# Substitutions in an antibody Fv against a MarR family regulator

The target is a MarR family transcriptional regulator from Prosthecochloris, possibly a single domain of it.

Target sequence: MTRYTIEKHVIYRFEEALDTGVVFHAHRKKAMMISVFTCMVLSLLDDTPLSPGEISYRTGIESSEVENIIEILVREHYVQACCRSDNHEN

Starting Fv: VH: QVQLQQSGSEMARPGASVKLPCKASGDTFRLQNIHWVKQRHGHGPEWIGNIVVGTGVINYAEKFKNKVTLTVDRSSRTVYMHLSRLTSEDSAVYYCTRDKGTGGLDYWGQGTSLTVSS VL: DILMTQTPLSLPVSLGDQASISCRSSQNLDYGPFKNYLEWYLQRPGQSPKLLIYKASNRASGVPDRFSGSGSGTDFTLKISRVEAEDLGIYYCFQGGPRQSTFGGGTKLEIK

Modelled complex:
């Protein structure tokens, strides 16, 4: 299973009052509006590389939804694949 | 950085219920994973359970499953631990603590000392 | 539920000694979605527990490098290379699975 990490020069925040967040890539000068679930994913990846399954298990977000979030974040250059986990785990 | 504020002490009678607050500040509340820990005087800590605020997922240790209920009030940024059918065995310090998401309870409230006596 | 057993229960030392504390789990922690989510905490008198080690071997922020964690599966060890006065207290291991977590019974590190 593939683990992911937040890219360098990426910042994000979530505004509870507005129920919306933003992620910004300082070098690409690009921003994207994000959900609370996407912000939870980024906060975990900011701490350590994780696979979609590890994120789903810890947060309770459905595995397919986490995979979709990761796919978008990778495509938009906020997150990248970084390392492979040991194979006897999911 | 999150800070966790708890009440200092609480008193209750046997058979009653109590609601212990854990107010989070200093960081985004919806991203918190809050755990509760019981520690009786002279004993080691016991894990009670946790709540993932953003999804509402709650887990309890088997021992506390029928004793404890965790709830969230988003408007006050507070997690509550409800203890029911109190006995003297429930007299303890109760900590709330933050899980950073990848393991490690790295910020702890000061603890609430609950005394259950007649 | 997973049981965590610590040895010894009490560890008398002199300042400057090396100390070693063991933790054994009733189930293999190399299995499942969170491999080796084993943590170590120090509780000094009158204080809440403080995180020292997470994921078996990673030092938490601000923890001196005289603390090291090792092990996998069912057997885990915390070592202190040179005990200082601030290291005295009770050490707890903790199996930190997000759906079910368990503290060990504790090891008291104290002066001989």

Residues are numbered sequentially along each chain, not by an antibody scheme. All structures and binding outcomes here are computed predictions, not measurements.

In the starting design, CDR-H1 lies against target Phe14, Glu16, Asp19, Val36, Cys39 and Met40, while CDR-H2 covers target Phe37, Met40 and Thr59. CDR-H3 reaches target Asp47, Thr48 and Arg58, and the light chain gathers around target Tyr57. Each variant is built on and compared with the template, the best design so far.

## Heavy-chain p.Gly54Ala + light-chain p.Arg99Glu

Heavy-chain Gly54 grazes target Phe37 and Met40, and light-chain Arg99 rests against target Tyr57. The variant is predicted to bind worse. Ala54 meets target Met40, but Glu99 finds no lasting partner. Losing the tyrosine contact may outweigh the added methyl group, though the two effects cannot be separated.

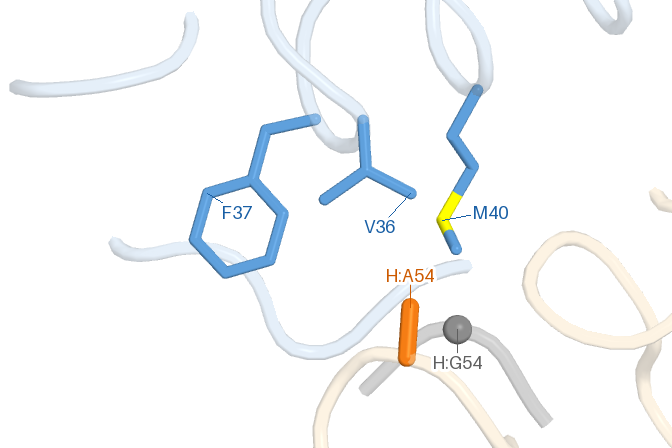
Heavy-chain p.Gly54Ala beside target Val36, Phe37 and Met40, with the old side chain gray, the new one orange and target residues blue. Each close-up shows one of several predicted models, with close polar atoms joined by dashes; the text follows the consensus of the predictions, so the two can differ.

## Heavy-chain p.Phe29Tyr + p.Leu31Val

Phe29 hydrogen-bonds through its backbone to target Glu16, and Leu31 sits against target Cys39 and Met40. Predicted affinity decreases sharply. The complex cannot be modelled reliably, so no contacts explain the drop.

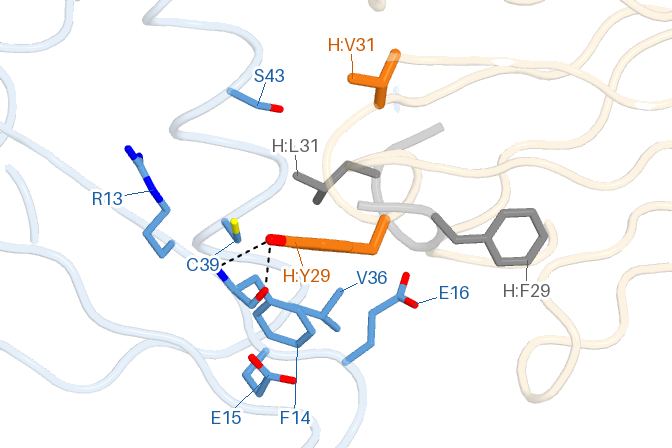
Heavy-chain p.Phe29Tyr + p.Leu31Val near target Phe14, Glu16, Val36 and Cys39.

## Heavy-chain p.Val52Ile + light-chain p.Pro33Phe

Heavy-chain Val52 touches target Thr59, and light-chain Pro33 touches target Tyr57. The pair is predicted to be beneficial, and this variant becomes the template. Ile52 keeps the same partner, while Phe33 spreads across target Gly53, Glu54 and Tyr57. Light-chain Tyr37 gains a hydrogen bond to target Arg58, which loses its salt bridge with heavy-chain Asp99. The ring's wider coverage of the helix is a plausible reason, although neither substitution is tested alone.

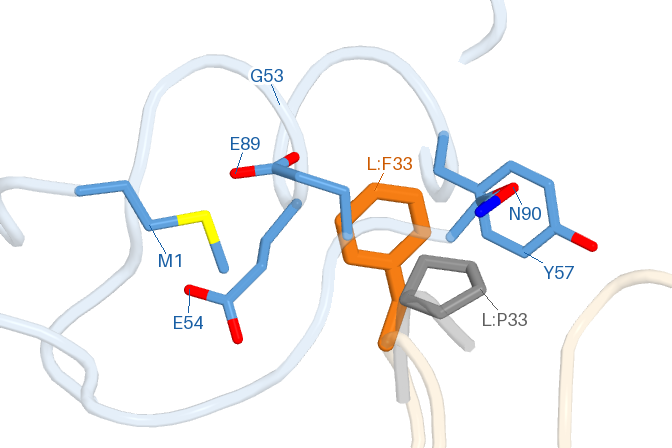
Light-chain p.Pro33Phe with target Gly53, Glu54 and Tyr57.

## Heavy-chain p.Leu31Ala + light-chain p.Lys35Thr

Heavy-chain Leu31 contacts target Cys39 and Met40, whereas light-chain Lys35 has no consistent partner. This variant is predicted to bind much worse. Ala31 only skims target Met40 and Ser43, Thr35 stays unengaged, and the Fv settles in a different position. Alanine may be too short for this hydrophobic patch.

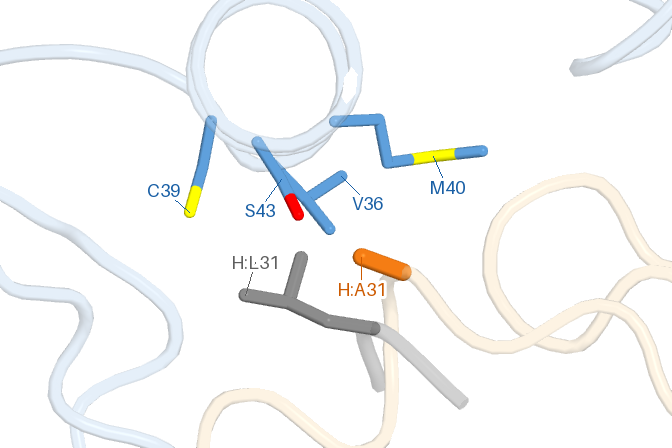
Heavy-chain p.Leu31Ala facing target Val36, Cys39, Met40 and Ser43.

## Heavy-chain p.Leu31Pro + p.Gly54Trp

Leu31 lies on target Cys39 and Met40, and Gly54 brushes target Phe37 and Met40. A large decrease in predicted affinity follows. Pro31 retains only target Met40. Trp54 reaches target Phe14, Val36 and Met40, but heavy-chain Arg30 loses its backbone hydrogen bond to target Glu16. Either proline's rigidity or tryptophan's bulk could be disturbing CDR-H1.

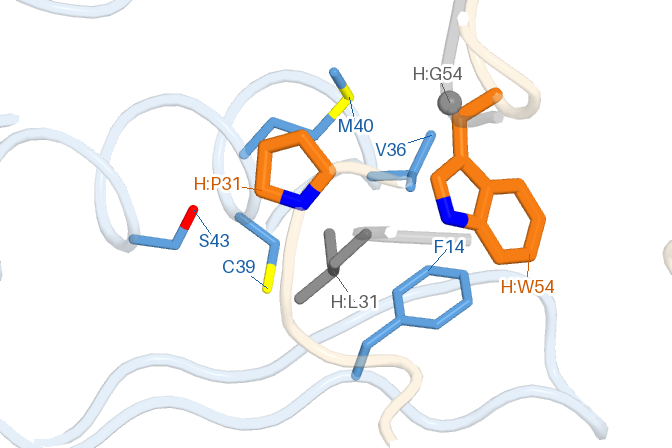
Heavy-chain p.Leu31Pro + p.Gly54Trp among target Phe14, Val36, Cys39 and Met40.

## Heavy-chain p.Phe29Ser + light-chain p.Phe34Ile

Heavy-chain Phe29 makes its backbone bond to target Glu16, and light-chain Phe34 leans on target Tyr57 and Arg58. The combination is predicted to be strongly deleterious. Ser29 only grazes target Tyr12, Phe14 and Cys39, and Ile34 disengages. Heavy-chain Thr28 and Arg30 also lose contacts with target Glu16, suggesting that both sides of the interface loosen.

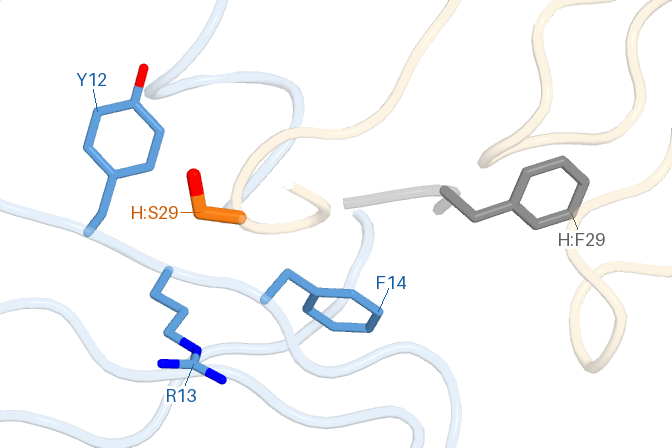
Heavy-chain p.Phe29Ser near target Tyr12, Arg13 and Phe14, with the old binder superposed on the new pose.

## Heavy-chain p.Gly101Leu + light-chain p.Lys35Arg

Heavy-chain Gly101 lightly touches target Leu44 and Arg58, and light-chain Lys35 makes no regular contact. Predicted affinity increases, and both substitutions enter the template. Leu101 nestles against target Met40 and Leu44 and bonds through its backbone to target Arg58. Arg35 forms a salt bridge with target Glu54 and a hydrogen bond to the backbone of target Pro49, despite the nearby positive charge of target Arg3. Light-chain Lys55 also pairs with target Asp47. Added hydrophobic burial and polar bonding may both help, even as light-chain Phe34 loses its contacts.

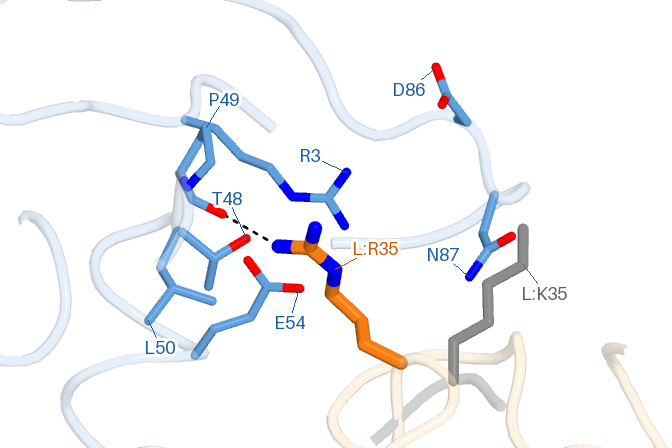
Light-chain p.Lys35Arg with target Arg3, Pro49 and Glu54.

## Heavy-chain p.Phe29Lys + light-chain p.Tyr31Lys

Heavy-chain Phe29 holds target Glu16 by its backbone, while light-chain Tyr31 lacks a stable partner. Binding is predicted to be far worse. Lys29 turns to target Tyr12, and Lys31 just reaches target Asn90. Heavy-chain Arg30 loses target Asp19 and Val36, which again points to an unsettled CDR-H1.

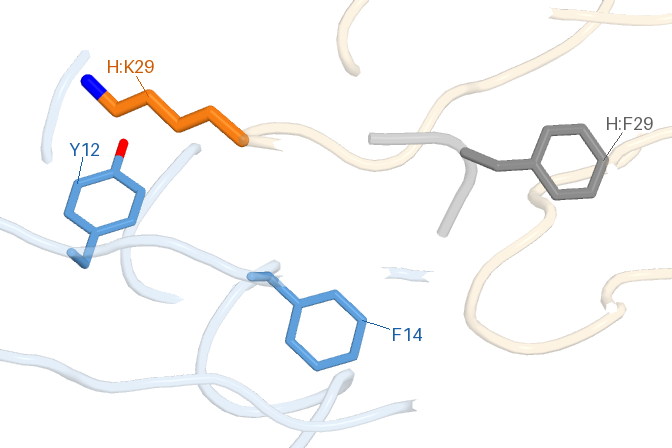
Heavy-chain p.Phe29Lys near target Tyr12 and Phe14, with the old binder superposed on the new pose.

## Light-chain p.Gly97Ser

Gly97, in CDR-L3, has no persistent contact with the target. The variant is predicted to bind better and becomes the template. Ser97 has no such contact either, but the backbones of light-chain Gly32 and Arg35 now hydrogen-bond to target Arg58. Heavy-chain Leu101 trades target Met40 for Thr59, which heavy-chain Ile52 releases. The effect appears indirect: serine is less flexible than glycine and may steady the neighbouring loops.

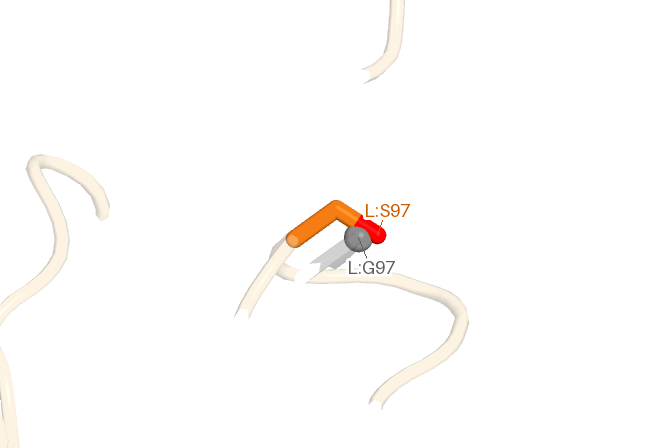
Light-chain p.Gly97Ser, with no target residue near enough to be drawn.

## Heavy-chain p.Gly54Trp + light-chain p.Arg99Tyr

Heavy-chain Gly54 skims target Val36, Phe37 and Met40. Light-chain Arg99 lies against target Tyr57 and hydrogen-bonds to its backbone. Predicted affinity decreases steeply. No trustworthy placement of the Fv emerges, so crowding at heavy-chain position 54 and loss of the arginine's bond remain conjectures.

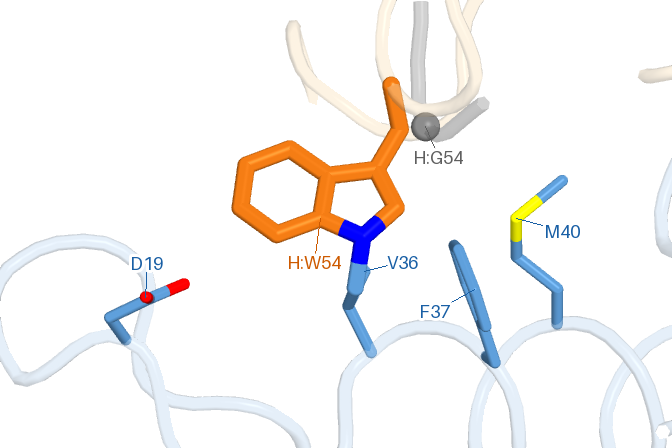
Heavy-chain p.Gly54Trp near target Asp19, Val36, Phe37 and Met40.

## Light-chain p.Tyr37Gly + p.Pro98Phe

Both old residues press against target Arg58, and Tyr37 also hydrogen-bonds to it. These substitutions are predicted to be highly deleterious. Gly37 makes no lasting contact, the Phe98 backbone bonds to target Tyr57, and the Fv moves. Light-chain Gly32 also releases target Arg58, so dismantling the pocket around that arginine is the likely cost.

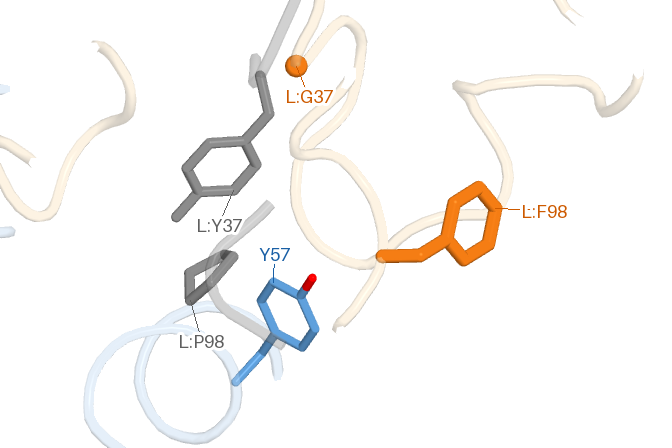
Light-chain p.Tyr37Gly + p.Pro98Phe beside target Tyr57, with the old binder superposed on the new pose.

## Heavy-chain p.Val57Thr

Val57 rests on target Gly60. The substitution is predicted to be neutral, and the template stays. Thr57 makes only glancing contact with target Thr59 and Gly60. Threonine resembles valine in shape, and this contact probably contributes little.

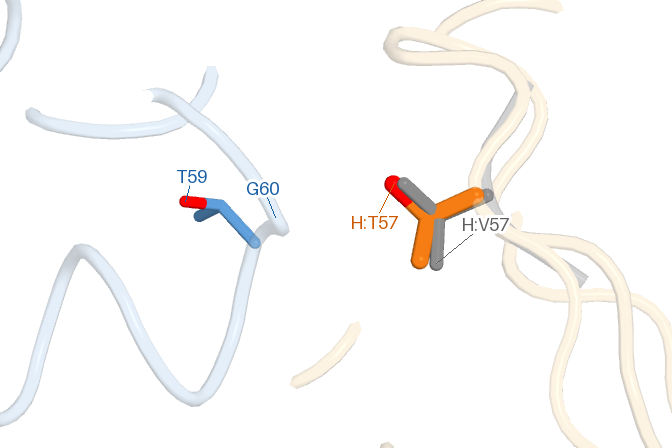
Heavy-chain p.Val57Thr next to target Thr59 and Gly60.

## Light-chain p.Arg35Lys + p.Lys55Tyr

Arg35 bonds to target Thr48, Pro49, Glu54 and Arg58, and Lys55 forms a salt bridge with target Asp47. The pair is predicted to bind much worse. Lys35 pairs with target Asp86 instead, and Tyr55 hydrogen-bonds to target Arg58. Light-chain Gly32 and Asn36 lose their hydrogen bonds too. The new interactions apparently cannot replace the old polar network.

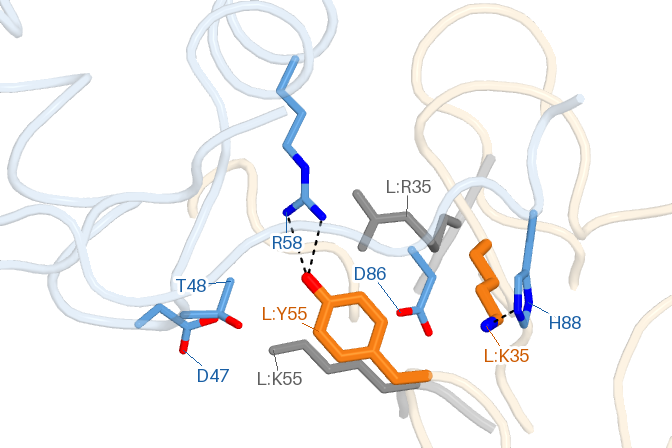
Light-chain p.Arg35Lys + p.Lys55Tyr near target Asp47, Thr48, Arg58 and Asp86, with the old binder superposed on the new pose.

## Heavy-chain p.Thr28Glu + p.Thr55Val

Thr28 contacts target Phe14 and Glu16. Thr55 lies against target Phe37 and Met40 and hydrogen-bonds to the backbone of target Thr59. Here predicted affinity decreases greatly. Val55 keeps the hydrophobic contacts but has no hydroxyl for the bond. Glu28 makes only faint contact, and heavy-chain Arg77 loses its salt bridge with target Glu16. Repulsion between the glutamates and the missing hydroxyl could each contribute.

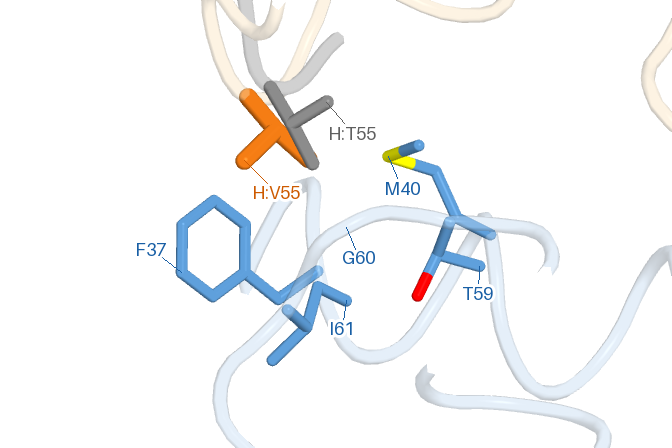
Heavy-chain p.Thr55Val with target Phe37, Met40 and Thr59.

## Light-chain p.Arg35Lys

Arg35 links target Thr48, Pro49, Glu54 and Arg58, and this time it changes alone. The substitution is predicted to be deleterious. Lys35 holds no regular partner, and light-chain Gly32 and Asn36 again lose their hydrogen bonds. Since the charge is preserved, arginine's reach and branched hydrogen-bonding group probably matter. The drop is smaller than with light-chain p.Lys55Tyr included, suggesting that Lys55 helps too.

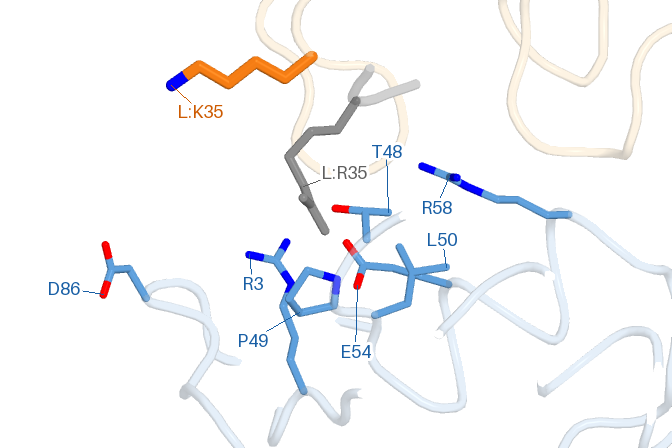
Light-chain p.Arg35Lys near target Thr48, Pro49, Glu54 and Arg58.

## Heavy-chain p.Phe29Arg

Phe29 engages target Glu16 through its backbone. With this single substitution, the Fv is predicted to bind far worse. Arg29 has no stable partner, and heavy-chain Thr28 and Arg30 both let go of target Glu16. The phenyl ring probably holds CDR-H1 in shape, an inference consistent with the tyrosine, serine and lysine variants.

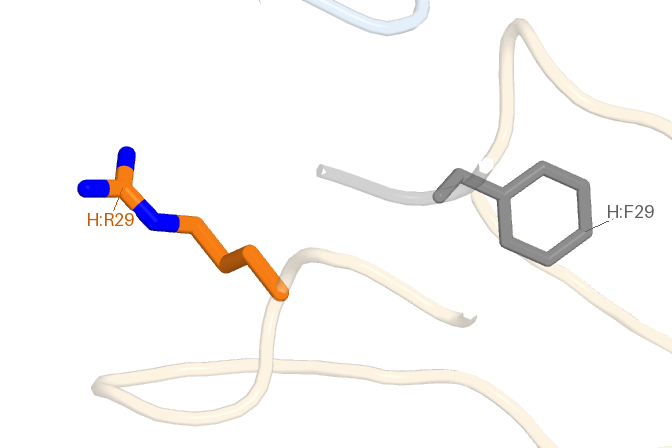
Heavy-chain p.Phe29Arg, with the old binder superposed on the new pose and no target residue near enough to be drawn.

## The final design

The best design combines heavy-chain p.Val52Ile + p.Gly101Leu with light-chain p.Pro33Phe + p.Lys35Arg + p.Gly97Ser. It is predicted to bind far better than the starting Fv, with a confidently modelled interface.

Final Fv: VH: QVQLQQSGSEMARPGASVKLPCKASGDTFRLQNIHWVKQRHGHGPEWIGNIIVGTGVINYAEKFKNKVTLTVDRSSRTVYMHLSRLTSEDSAVYYCTRDKLTGGLDYWGQGTSLTVSS VL: DILMTQTPLSLPVSLGDQASISCRSSQNLDYGFFRNYLEWYLQRPGQSPKLLIYKASNRASGVPDRFSGSGSGTDFTLKISRVEAEDLGIYYCFQGSPRQSTFGGGTKLEIK

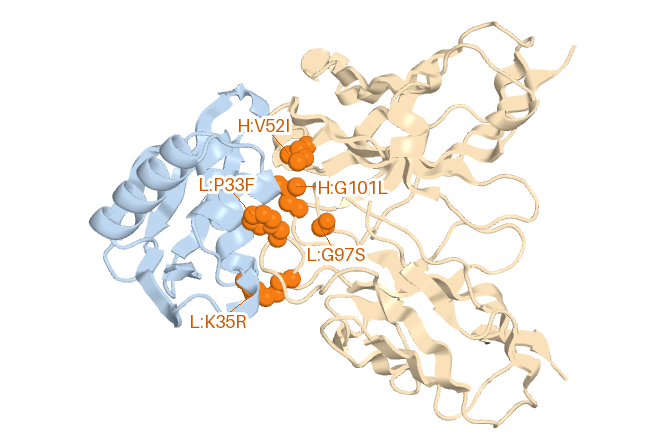
The final complex, with the target pale blue, the binder pale orange and side chains that differ from the start as orange spheres.

## What this target wants from a binder

Around target Phe14, Glu16 and Asp19, the predictions favor an intact CDR-H1, with phenylalanine at heavy-chain position 29 and arginines at 30 and 77 meeting the acidic residues. Along target Phe37, Cys39 and Met40, they favor heavy-chain Leu31, Gly54 and the hydroxyl-bearing Thr55, although these were only changed in pairs.

Around target Glu54, Tyr57 and Arg58, they favor an aromatic ring at light-chain position 33 and arginine specifically at 35. Light-chain Tyr37 and Pro98 cradle target Arg58, Arg99 holds target Tyr57, and Lys55 answers target Asp47. Light-chain Ser97 appears to help indirectly. Heavy-chain Ile52 and Leu101 are carried along without separate evidence, and heavy-chain position 57 tolerates valine or threonine.

The predictions argue against replacing heavy-chain Phe29 or treating lysine as equivalent to arginine. Less certainly, they discourage shortening heavy-chain Leu31, placing tryptophan at heavy-chain position 54, adding an acid beside target Glu16, and stripping away the side chains around target Arg58.